# Designing a minibinder against a DUF4142 domain-containing protein

A tyrosine stood out on the helical face of the target, a DUF4142 domain-containing protein from Chitinophagaceae. The starting 92-residue minibinder surrounded it with a loop and its third helix. All structures and binding effects here were predicted by computation, not measured at the bench.

Target sequence: MQTDTREISSSVTAQEFRSGVMPRAQLSMMASQLAVDKATQKNAKEFAGFELMEAITVIDVLKDVGTPTPPLSQESQAFLMKLKELEGDEFDKTYMQAELSNHEFLRDLAQDYLSSTDETTSASEKETKHLAKVALYAFKEHVAMSKRIYGELTA

Starting binder: MSEIEKLLQEAEEVLAEFQAKKPASKATVRKGKKVAKKMVKILEEEGLEPSFSLDEVLPDPDSDDDELSPQANKYMMLFLKIQIFNLRQILS

A model of the two together, with the target as the first chain:
């Protein structure tokens, strides 16, 4: 902490932000579609409902600015299959842990993108920066909420 | 508590206006920003305020421009959903 030698913080471009968010938002949307029906703990179920609506909107904005929709990775497919087979506490814990980890990544990605000193040069890049500002706010809040809910589930 | 519940109802009504018409009218955007400001003020007292101004990401309803971008609808909808979620967490 006392050192000035920050290793080169990776610069995240608008394209890297969009391509980093899209597959994770898709996975979260699909996982949350399962969770709105399957989650048993009240706060996890409520989280799933809000996350589903937010993920849909984020995906929609990303599409509007030209972000490709990649096919689901094998890892994502396996995770969704695992969620489909889980029930009760094990479903809730697995879902909330994945959402926490996912949002921690997204928060850091959005922070790195927005800390760039690059000026916006295109309409799609301007819109990406606007999305990132709003989404970063959501990601920070969802990290806090996911930590709380996961803590409740594992206490 | 009843004041937060009234604000939530107002926010959900404005969100429905954005969902019903795309792009939203300038009047709807003005209403949405007003409601959003009220929500931010409450959340600020709870330490949950955004680090950006709404004017940075949302259109100016009072500008010369007669048309709002399709993205302005979606950003306002996304922001309202996040704020509604946060206010509901305060109530729970």
């Amino acid at each position: 902490m006392q050192t000035d030698t920050r290793e080169i913080s990776s610069s995240v471009t608008a394209q890297e932000f969009r391509s980093g968010v899209m597959p994770r938002a898709q996975l979260s949307m699909m996982a949350s579609q399962l969770a709105v029906d399957k989650a048993t703990q009240k706060n996890a179920k409520e989280f799933a409902g809000f996350e589903l609506m937010e993920a849909i909107t984020v995906i929609d904005v990303l599409k509007d600015v030209g972000t490709p929709t990649p096919p689901l990775s094998q890892e994502s497919q396996a995770f969704l299959m695992k969620l489909k087979e889980l029930e009760g506490d094990e479903f809730d814990k697995t879902y909330m842990q994945a959402e926490l980890s996912n949002h921690e990544f997204l928060r850091d990605l959005a922070q790195d993108y927005l800390s760039s000193t690059d000026e916006t040069t295109s309409a799609s890049e301007k819109e990406t920066k606007h999305l990132a500002k709003v989404a970063l706010y959501a990601f920070k809040e969802h990290v806090a909420m996911s930590k709380r809910i996961y803590g409740e589930l594992t206490a | 508590m009843s004041e937060i519940e009234k604000l939530l109802q107002e926010a959900e009504e404005v969100l429905a206006e954005f969902q019903a018409k795309k792009p939203a009218s300038k009047a709807t955007v003005r209403k949405g920003k007003k409601v959003a400001k009220k929500m931010v003020k409450i959340l600020e007292e709870e330490g949950l305020e955004p680090s950006f101004s709404l004017d940075e990401v949302l259109p100016d309803p009072d500008s010369d421009d007669d048309e709002l971008s399709p993205q302005a609808n979606k950003y306002m909808m996304l922001f309202l959903k996040i704020q509604i979620f946060n206010l509901r967490q305060i109530l729970s």

Each round mutated the template, meaning the best binder so far.

## The rim and the center of helix 3

Round 1 combined L43F in helix 2 with R88N in helix 3. Neither template nor variant was the better predicted binder. L43 had only grazed that tyrosine, target Y137, and F43 made no stable contact. N88 kept just a trace of the arginine's contact with target F50, suggesting that this contact contributed little.

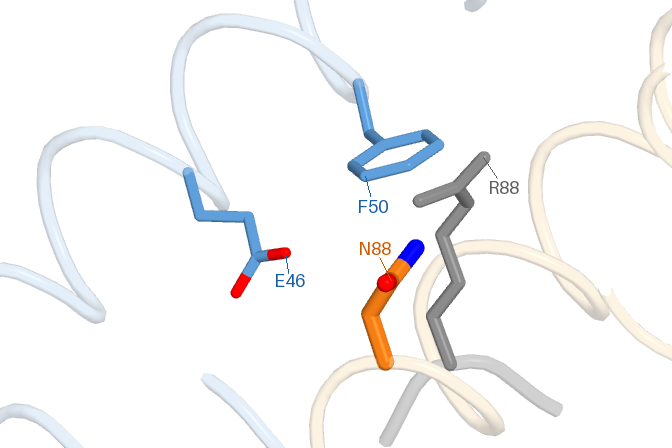
R88N near target E46 and F50, with the old side chain gray, the new one orange and target residues blue. In every panel, a dashed line is a polar contact in that particular model; the text counts only contacts that most of the models share.

Round 2 introduced Q71K and N86E in helix 3, and predicted binding held steady, leaving the template unchanged. K71 lay against target E127 as the glutamine had. E86 preserved the hydrogen bond to target Y137 but brought a negative charge close to target E141.

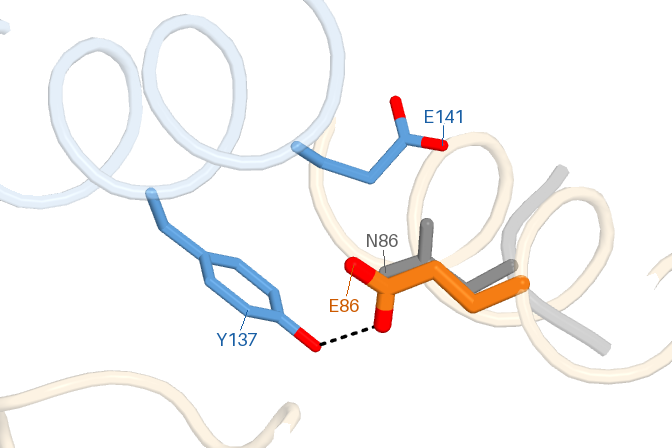
N86E beside target Y137 and E141.

In round 3, modelling F79L in helix 3 suggested better binding, and the variant became the template. Leucine touched target V134 and Y137 just as phenylalanine had, while binder L78 lost touch with target V58. The contacts did not explain the gain.

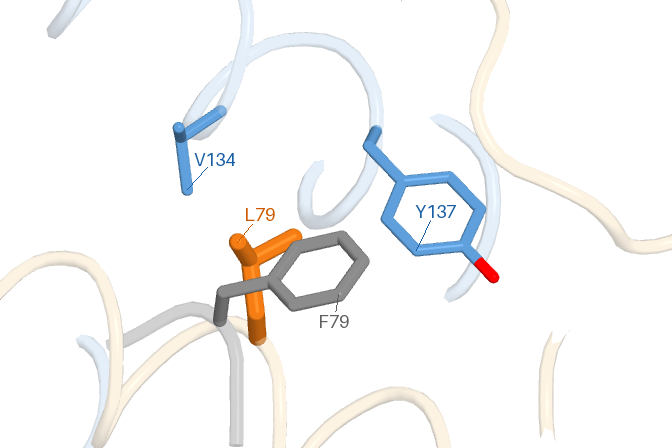
F79L with target V134 and Y137.

## The loop beside target Y137

Round 4 tested F52Y, which was predicted to reduce affinity. F52 had rested on target K133 and V134, whereas Y52 lay against Y137 and K140, and binder P50 lost its contact with Y137. The added hydroxyl may have been a poor fit for the nonpolar spot beside V134.

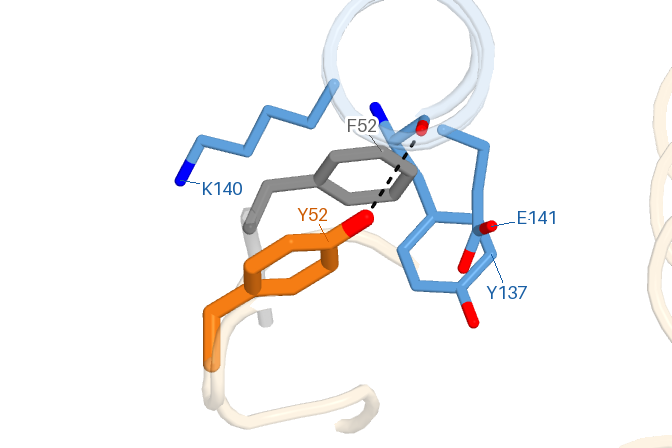
F52Y with target Y137, K140 and E141, the old binder superimposed on the new pose.

Applied in round 5, L48F was predicted to be detrimental to binding. The backbone of L48 had hydrogen-bonded to target Y137, but F48 met target R148 instead, and the binder shifted. The bulkier ring probably could not be accommodated with the loop in its old place.

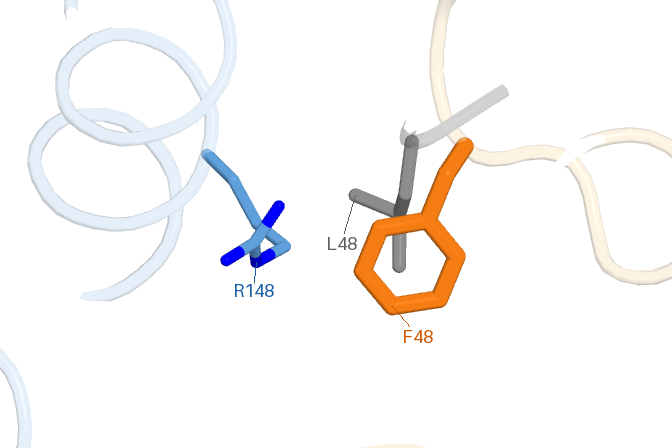
L48F and target R148, the old binder superimposed on the new pose.

## The inward face of helix 3

Round 6 brought I82T, whose modelled hold on the target was firmer than the template's, and it was carried forward. Threonine kept isoleucine's contacts with target Y137, A138 and E141. Binder L78, K81 and F85 gained contacts with target V58, E54 and E141, respectively, so the smaller side chain may have let the helix settle closer.

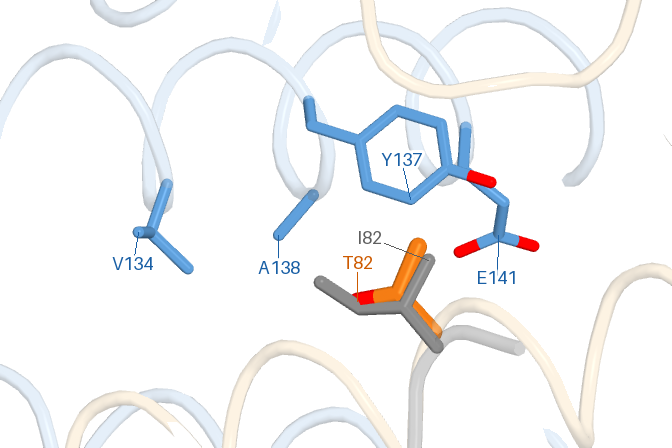
I82T among target V134, Y137, A138 and E141.

Round 7 compared F85Y with the template, and the template was by far the better predicted binder. F85 had nestled among target E46, F47, F50, E141, H142 and M145. Y85 hydrogen-bonded to E46 and touched F50 but left the rest of the pocket as the binder moved. Apparently there was no room inside for a hydroxyl.

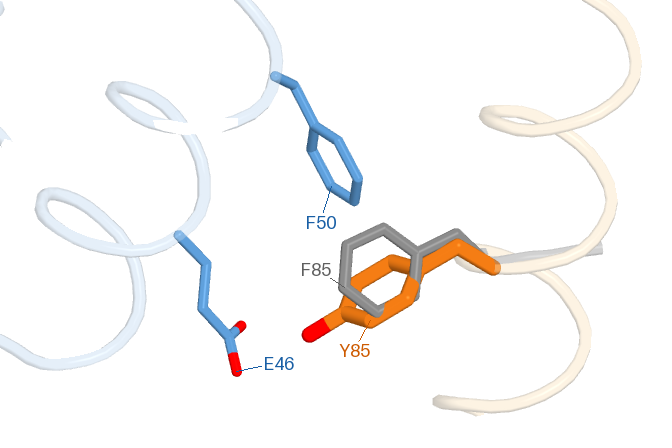
F85Y with target E46 and F50, the old binder superimposed on the new pose.

## Around target K133, V134 and Y137

With the loop mutation E56W in round 8, predicted binding became much looser. Glutamate had formed a salt bridge with target K133. Tryptophan lay against K133 and H130 but offered no charge, and binder V57 lost contact with H130. The extra bulk seemed a poor trade for the ion pair.

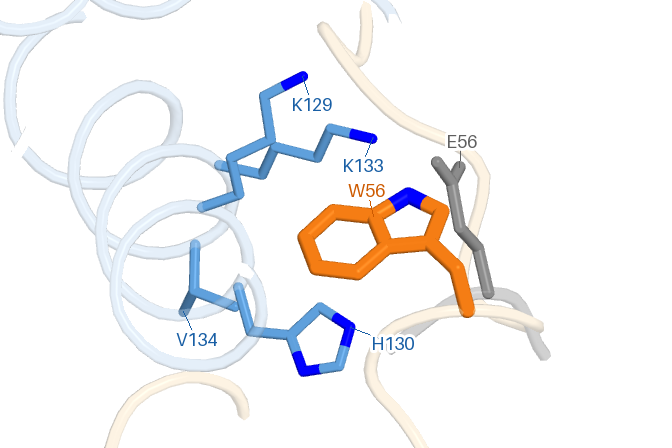
W56 from the E56W mutation beside target K129, H130, K133 and V134.

Round 9 paired L43I in helix 2 with L78F in helix 3, and the model suggested far poorer binding. I43 remained peripheral, brushing target Y137 and E141. F78 kept leucine's contacts with target E54, V58 and V134 and also reached T57, A135 and A138, but the hydrogen bond from binder L48 to Y137 disappeared. The ring may have wedged the partners apart, although neither mutation was tested alone.

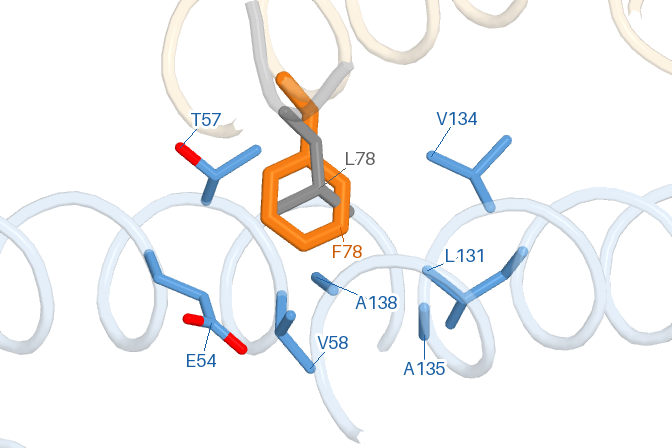
L78F among target E54, T57, V58, L131, V134, A135 and A138.

Round 10 made Q83R in helix 3, which was computed to be strongly affinity-reducing. Arginine pressed against target Y137, which glutamine had only skimmed in the template. The binder again lost the L48 hydrogen bond, along with the packing of E56 against target K133. A long side chain here may have disturbed the loop.

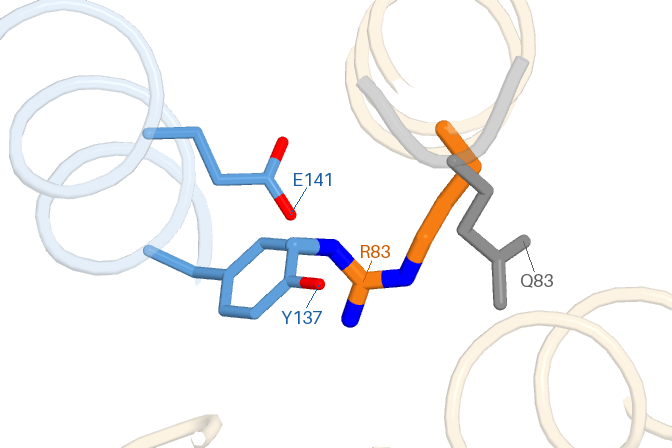
Q83R near target Y137 and E141.

## The loop near target E127 and H130

In round 11, S69L was predicted to be neutral for binding and was not kept. Serine had hydrogen-bonded to target E127, while leucine found no lasting partner. That bond therefore appeared dispensable.

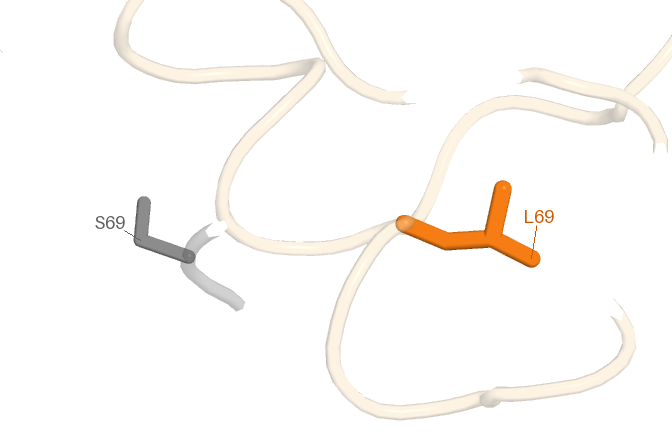
S69L, the old binder superimposed on the new pose, with no target residue close enough to draw.

Round 12 tried V57D, and its predicted grip was far looser than the template's. Valine had covered target H130, K133 and V134. Aspartate gained a salt bridge to K133 and a backbone hydrogen bond to H130, but both it and binder F52 lost contact with V134. The new polar bonds probably could not make up for uncovering that hydrophobic patch.

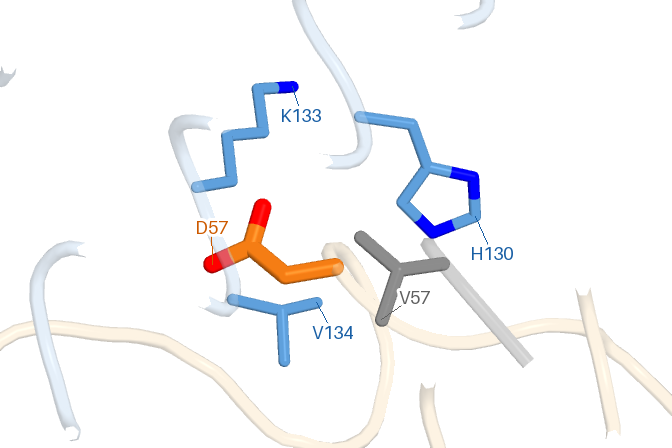
V57D with target H130, K133 and V134.

## Helix 3 near target F50

Round 13 set F85V against the template, which was predicted to bind much better. Valine still touched target E46, F50 and M145, but no longer F47, E141 or H142, and the binder was displaced. Together with F85Y, this suggested a pocket closely matched to phenylalanine.

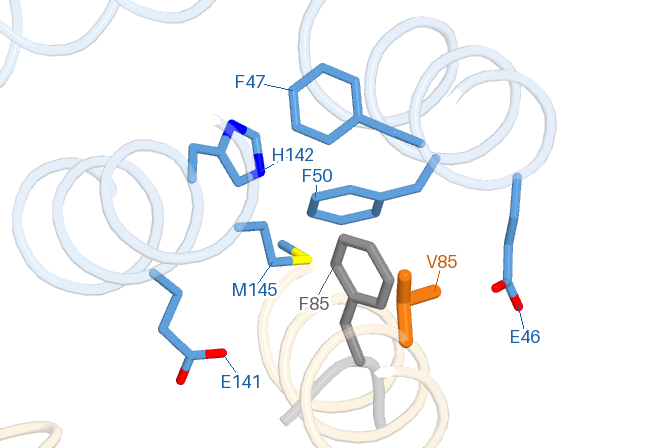
F85V among target E46, F47, F50, E141, H142 and M145.

When round 14 introduced K81M, predicted binding tightened, and the variant became the template. Lysine had touched target F50, M53 and E54 and formed a salt bridge with E54. Methionine retained only the packing against M53 and E54. An uncharged chain may have suited this partly hydrophobic surface enough to outweigh the lost ion pair.

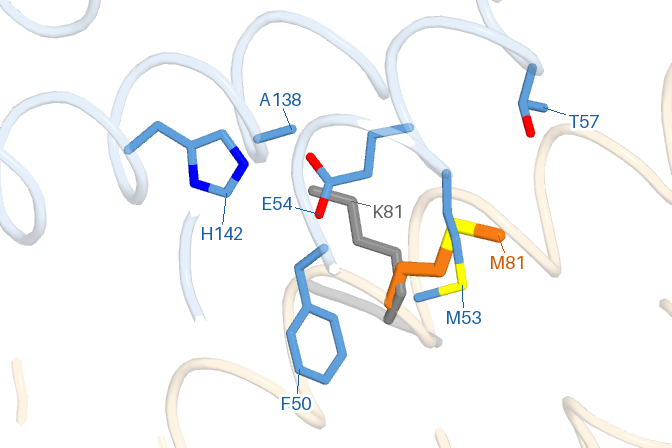
K81M with target F50, M53, E54, T57, A138 and H142.

## The flanks of target V134 and Y137

In round 15, modelling V57L in the loop suggested unchanged binding, so valine stayed. It had touched target H130 and V134. Leucine touched K133 and V134 and hydrogen-bonded to H130 through its backbone. Binder F52 lost V134, as with V57D, but here position 57 still covered it, which may explain the different outcomes.

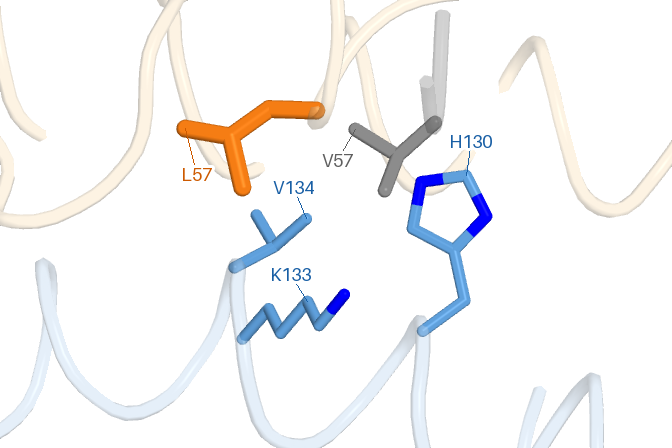
V57L with target H130, K133 and V134.

Round 16 tested L43E in helix 2, which was computed to be affinity-neutral and was not adopted. Glutamate turned a glancing contact with target Y137 into a hydrogen bond. At this edge of the interface, the bond may simply have replaced one to water.

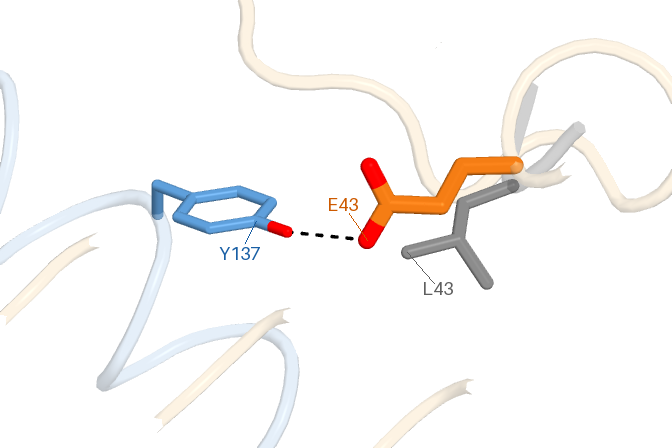
L43E beside target Y137.

In round 17, Q83T and N86S in helix 3 were together predicted to benefit binding, and both were kept. T83 lay against target Y137 as the glutamine had. S86 added a hydrogen bond to target E141, which asparagine had merely touched. Binder L48 and Q89 also gained contacts with target K140 and N43, respectively. Shorter side chains may have allowed a closer fit, though their separate contributions were unknown.

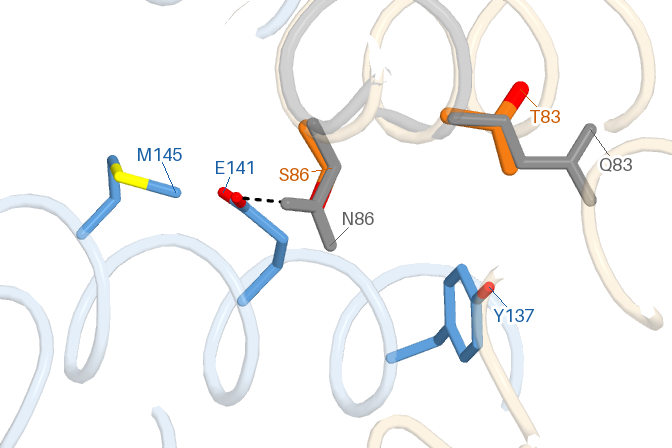
Q83T and N86S with target Y137, E141 and M145.

## What the predictions favored

The best design carried F79L, K81M, I82T, Q83T and N86S. It was predicted to bind far better than the starting binder, with a confidently modelled interface.

Final binder: MSEIEKLLQEAEEVLAEFQAKKPASKATVRKGKKVAKKMVKILEEEGLEPSFSLDEVLPDPDSDDDELSPQANKYMMLLLMTTIFSLRQILS

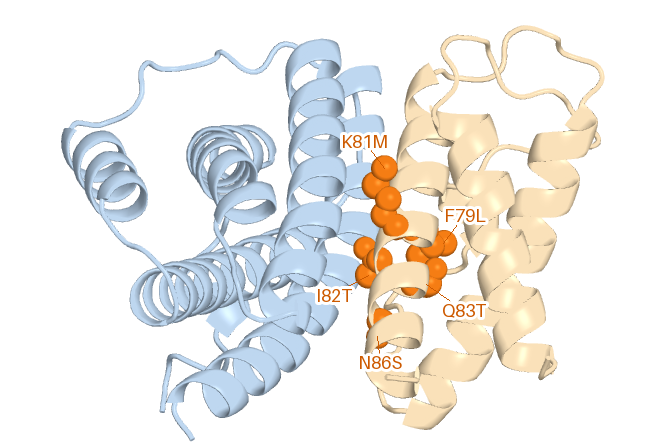
The final complex, with the target pale blue, the binder pale orange and side chains that differ from the start as orange spheres.

The predictions favored phenylalanine at binder position 85, in the pocket lined by target F47, F50, H142 and M145, and rejected both tyrosine and valine there. Along target Y137 and E141, they favored compact side chains: L79, T82 and the pair T83 and S86. In the final model, T82 also hydrogen-bonded to target E54, while the uncharged M81 lay against M53.

Target V134 was best covered by nonpolar binder residues, namely F52, L78 and valine or leucine at 57, with E56 supplying a negative charge for target K133. Binder Y75 hydrogen-bonded to target E127 and K74 paired with target D64, although neither was varied. Binder positions 43 and 69 appeared tolerant.

The changes to avoid were added bulk at binder positions 48, 52, 56 and 83, and possibly 78, and a negative charge at 57. A new hydrogen bond or salt bridge did not improve predicted binding where it came at the cost of hydrophobic packing.